# Designing a minibinder for an HTH LytTR-type domain-containing protein

The target was an HTH LytTR-type domain-containing protein from Fructilactobacillus sanfranciscensis.

Target sequence: MKVKFNIAKQFIEPFIQINAAQKSTELQQLAESIQKLTQEWIITGYQNRQQFVLSLPQIVRFYTEDGAVICETDNQHHYRIKERIYFLHNQLPKEMFLQISSAEIVNINKIDYFSLSKAGRYQINLTNGTLTCASRRFVKTIKEDLS

Starting binder: ENIRVESREVRDGFAYVRLRISEDPSDPEFVILGGFAFLPIYFEDDVFVRVFRRDDDGRYRPVPLGRVDLDGNDIFVRFRLDDDDYERFQ

All structures and binding outcomes described here came from computation rather than experiment.

## The binder's sheet and its pairing strand

The first variant combined Arg50Leu and Phe52Asp, and its predicted interface was far less stable than that of the starting design, which remained the incumbent. Binder Arg50 had hydrogen-bonded to the target's Glu95 backbone and Asn109, while Phe52 had rested against target Ile111 and Phe114. A charge beside those nonpolar residues was probably costly, but the variant could not be placed reliably enough to tell.

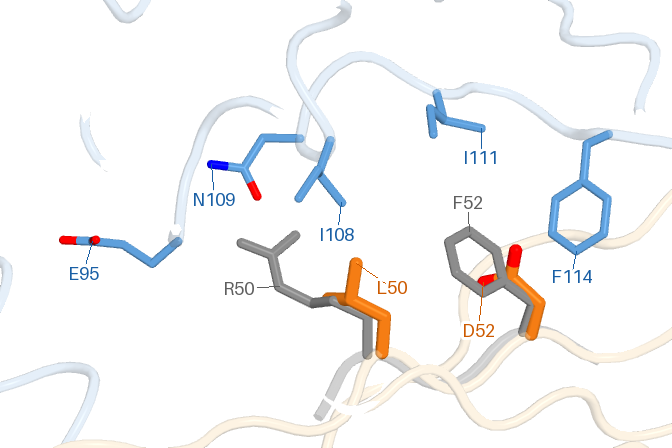
Arg50Leu and Phe52Asp overlaid on the earlier pose, with old side chains gray, new ones orange, and target Glu95, Ile108, Asn109, Ile111 and Phe114 blue. Dashes in these pictures mark polar contacts in a single prediction; a bond that most other predictions lack is treated as absent in the text.

Phe30Ala with Phe43His was expected to lower affinity. Phe30, in binder strand 3, had contacted target Phe114, Tyr122 and Val139 and paired its backbone with Lys140 and Ile142. Alanine kept none of this, a likely source of the loss, although binder position 43 also switched from target Glu95 to Lys94.

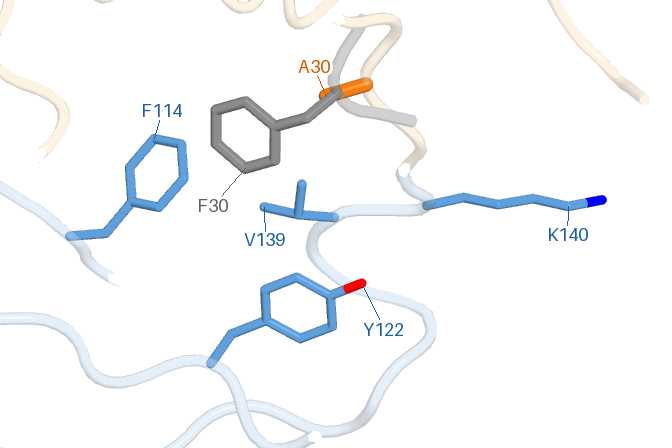
Phe30Ala with target Phe114, Tyr122, Val139 and Lys140.

Phe30Met with Val31Thr pushed predicted binding basically nowhere, so the incumbent stayed. Methionine lost target Val139 but retained both aromatic partners and the backbone pairing, while threonine met target Glu144. A long nonpolar side chain apparently could stand in for the ring.

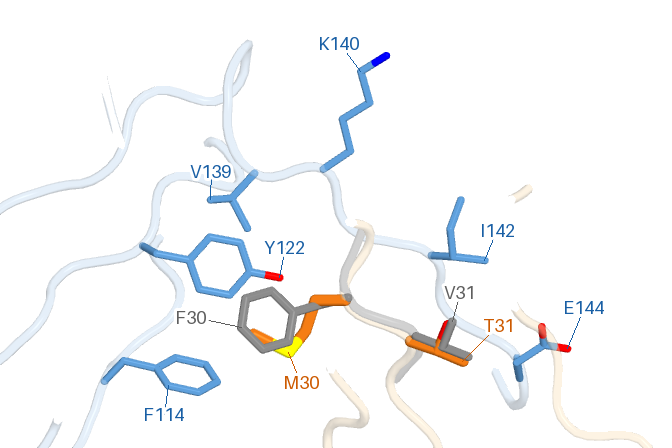
Phe30Met and Val31Thr with target Phe114, Tyr122, Val139, Lys140, Ile142 and Glu144.

After Arg8Tyr and Phe43Asp, the modelled interface was more stable, and this variant became the incumbent. In binder strand 1, position 8 traded a salt bridge with target Asp145 for contact with Leu146, and binder Leu33 gained target Glu144 and Leu146. Asp43 sat near the like charge of target Glu95, so its contacts offered no explanation for the gain.

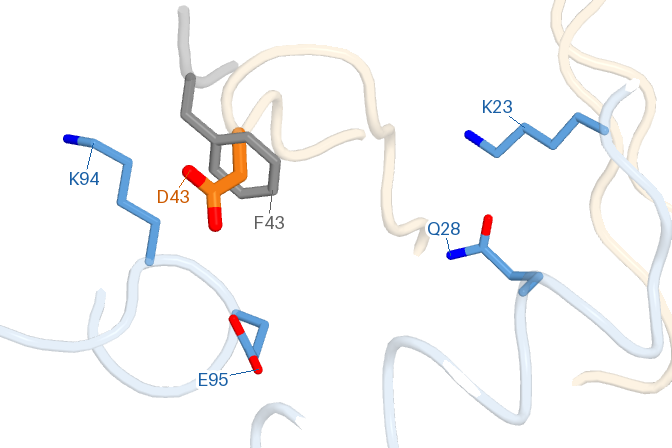
Phe43Asp with target Lys23, Gln28, Lys94 and Glu95.

Ile32Gln with Leu33Asn was expected to lower affinity sharply. Binder Ile32 had lain against target Thr141 and Lys143 and paired its backbone with Ile142 and Glu144. With two polar replacements the pose shifted, that pairing vanished and Asn33 found no lasting partner, suggesting that this stretch needed nonpolar bulk.

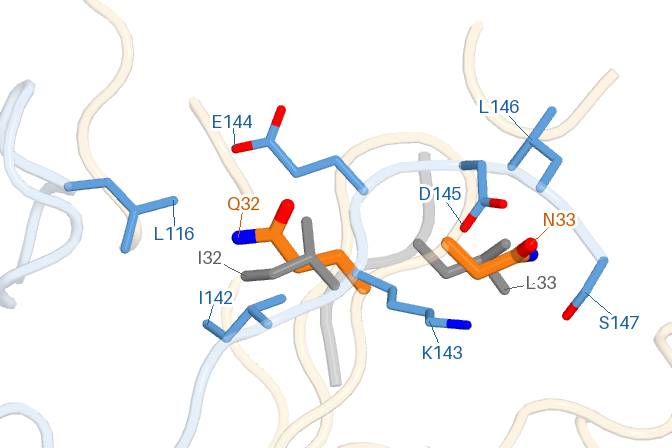
Ile32Gln and Leu33Asn with target Leu116 and Ile142 through Ser147.

## The flanking strands

Val5His with Arg61Lys pushed predicted binding far downward. Binder Val5 had touched target Glu144 and made a backbone hydrogen bond to it, whereas histidine only grazed Asp145. In binder strand 6, lysine kept the positive charge but lost arginine's salt bridge to target Asp112 and most contact with Tyr113. Either replacement could have been responsible.

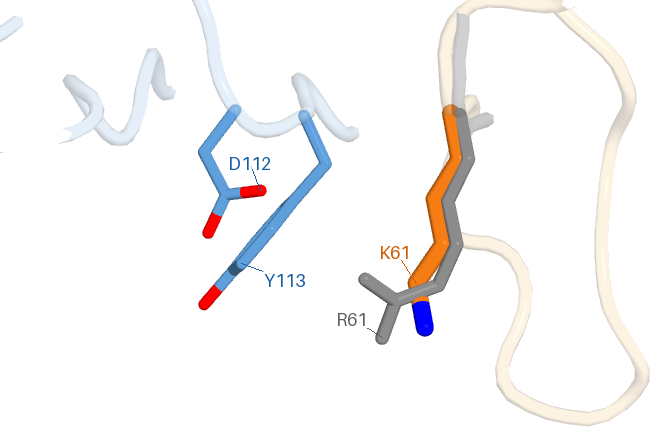
Arg61Lys with target Asp112 and Tyr113, the old binder overlaid on the new pose.

The computed interface after Val31Met and Leu39Trp was far less stable. Tryptophan, in binder strand 4, reached target Leu98 and Val139, but Met31 had no steady partner, and binder Val5 and Ile32 lost contact with target Glu144 and Lys143, respectively. The added bulk may have disturbed the neighboring fit.

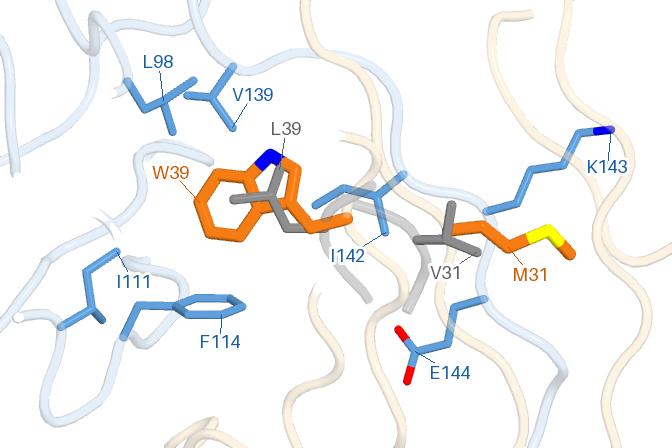
Leu39Trp and Val31Met with target Leu98, Ile111, Phe114, Val139 and Ile142 through Glu144.

Glu1Gly with Arg50Ser was expected to leave affinity intact, and was not carried forward. Glycine largely withdrew from target Ile142, while serine lost the bond to target Glu95 and only brushed Ile108. Both original side chains seemed dispensable, which cast suspicion on Phe52Asp in the first variant.

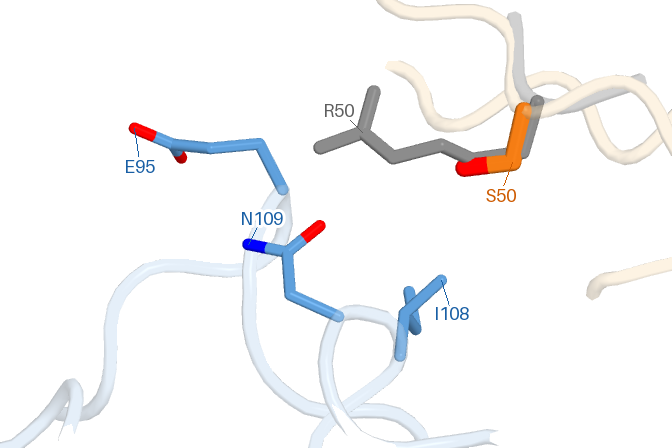
Arg50Ser with target Glu95, Ile108 and Asn109.

Tyr8Leu with Arg61Tyr left predicted binding basically where it was, and the incumbent stood. Leucine let go of target Leu146, and tyrosine kept target Tyr113 without the Asp112 salt bridge. Losing that bridge therefore seemed insufficient to explain the earlier result with Val5His and Arg61Lys.

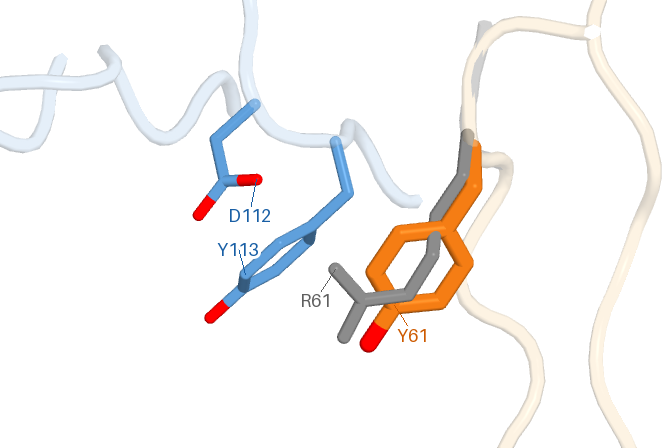
Arg61Tyr with target Asp112 and Tyr113.

## The target's C-terminal stretch and aromatic patch

After Leu33Met and Gly34Tyr, the modelled interface was less stable. Both new side chains touched target Leu146, but binder positions 33 and 5 lost target Glu144. Extra contact at Leu146 perhaps failed to compensate.

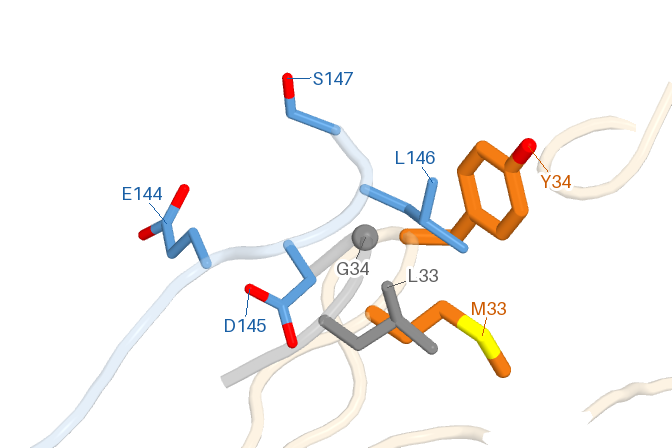
Leu33Met and Gly34Tyr with target Glu144 through Ser147.

Ile32Phe with Leu33Phe was expected to raise affinity, and the variant became the incumbent. Binder Phe32 preserved isoleucine's contacts and backbone pairing while also reaching target Phe114 and Tyr122. Binder Phe33 lay along target Glu144, Asp145 and Leu146. The rings plausibly filled the space more completely, though their contributions could not be separated.

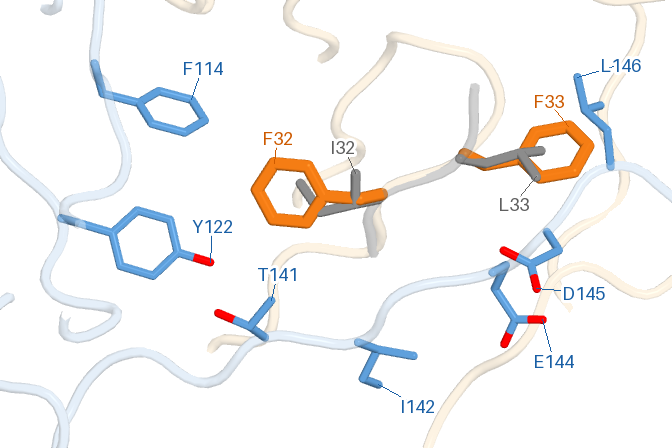
Ile32Phe and Leu33Phe with target Phe114, Tyr122, Thr141, Ile142 and Glu144 through Leu146.

Arg50Asn with Arg67Ser moved predicted binding in neither direction, and was set aside. Asparagine kept target Ile108 but lost the Glu95 hydrogen bond, which again looked optional. Binder position 67 had no lasting target contact before or after.

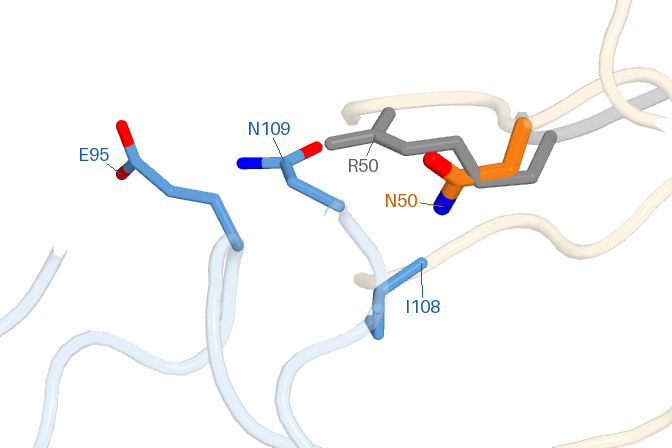
Arg50Asn with target Glu95, Ile108 and Asn109.

The predicted interface after Phe32Asp and Tyr60Phe was far less stable. Binder Phe60 preserved tyrosine's contact and backbone bond with target Phe114, whereas Asp32 lost its pairing and retained only target Thr141. Swapping a ring for a short, charged side chain beside the aromatic patch was the likelier cause.

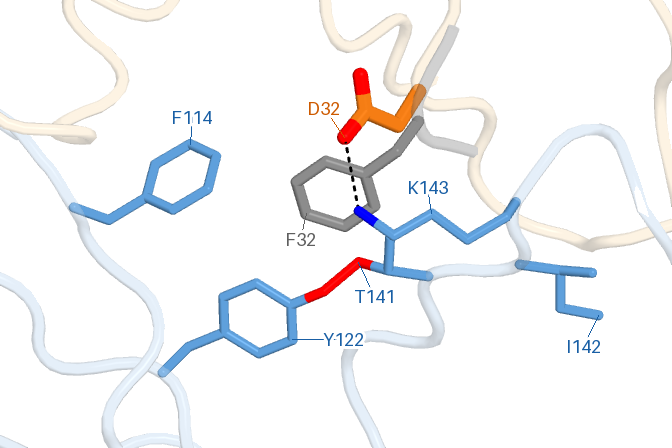
Phe32Asp with target Phe114, Tyr122 and Thr141 through Lys143.

Phe32Met with Phe33Arg was expected to lower affinity. Methionine kept all of the ring's partners, while arginine kept target Glu144 and Asp145 but lost Leu146 and formed no salt bridge. Poorer cover of that leucine, or a looser fit by flexible methionine, could have accounted for the decline.

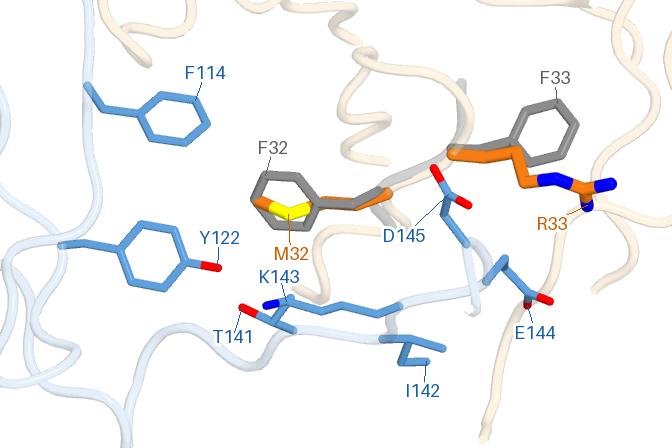
Phe32Met and Phe33Arg with target Phe114, Tyr122 and Thr141 through Asp145.

## Around the central pairing

Pro25Ala with Phe52Trp left computed binding basically level, and the incumbent stayed. Binder loop position 25 made no steady contact either way. Tryptophan held target Phe114 and exchanged Ile111 for Ile108, suggesting that the site tolerated a larger ring without rewarding it.

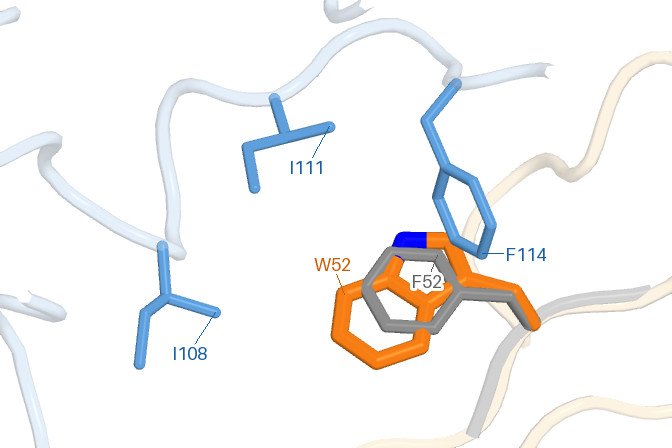
Phe52Trp with target Ile108, Ile111 and Phe114.

After Glu6Val and Gly34Arg, the modelled interface was more stable, making this variant the incumbent. Glycine, in the loop after binder strand 3, had only skimmed target Leu146; arginine hydrogen-bonded to that residue's backbone and formed a salt bridge with Asp145. Binder Val6 scarcely reached the target, but neighboring Val5 gained target Leu146 and regained its bond to Glu144. Both replacements made the binder less negative, which plausibly suited this acidic stretch.

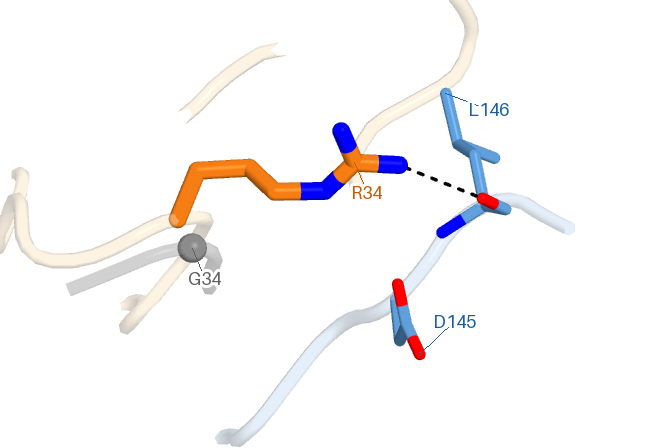
Gly34Arg with target Asp145 and Leu146.

Ile3Val with Leu19Phe was expected to leave affinity about the same, and was not kept. The shorter valine loosened a seemingly minor contact with target Ile142, and position 19, in binder strand 2, had no steady partner in either form.

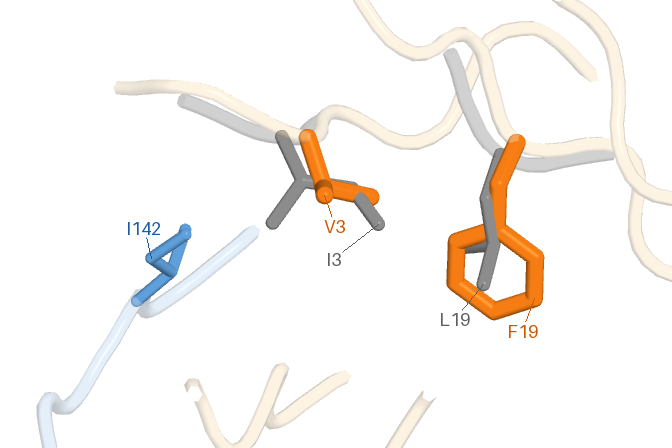
Ile3Val and Leu19Phe with target Ile142.

## What the target wanted

The best design carried Glu6Val, Arg8Tyr, Ile32Phe, Leu33Phe, Gly34Arg and Phe43Asp. It had a confidently modelled interface and was predicted to bind far better than the starting design.

Final binder: ENIRVVSYEVRDGFAYVRLRISEDPSDPEFVFFRGFAFLPIYDEDDVFVRVFRRDDDGRYRPVPLGRVDLDGNDIFVRFRLDDDDYERFQ

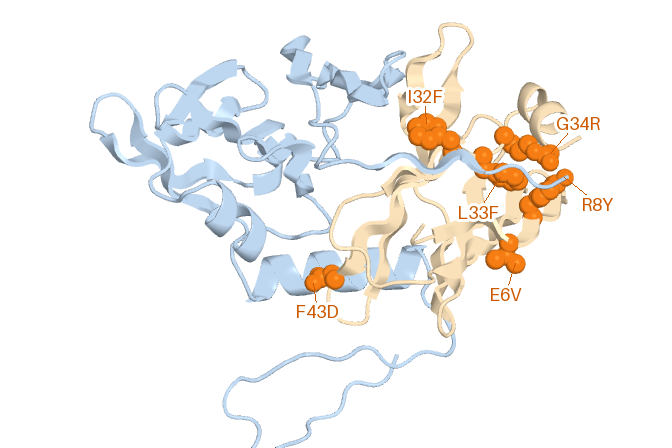
The final complex, with the target pale blue, the binder pale orange, and side chains that differ from the start as orange spheres.

The predictions favored a binder whose strand 3 paired, through the backbones of positions 30 and 32, with target Lys140, Ile142 and Glu144, while presenting large nonpolar side chains to target Phe114 and Tyr122. Phenylalanine or methionine served at binder position 30, and two phenylalanines did best at 32 and 33. Binder Arg34 facing target Asp145 was favored together with Val6, as was the combination of Tyr8 and Asp43. An aromatic ring at binder position 52 appeared worth keeping, whereas position 50 tolerated smaller polar residues and 61 tolerated tyrosine.

The predictions disfavored variants with alanine at binder position 30, polar or charged residues at 32 and 33, or aspartate at 52. They also went against the bulkier pairs Met31 with Trp39 and Met33 with Tyr34, and against His5 with Lys61. Because replacements always came in pairs, each preference at a single position remained an inference.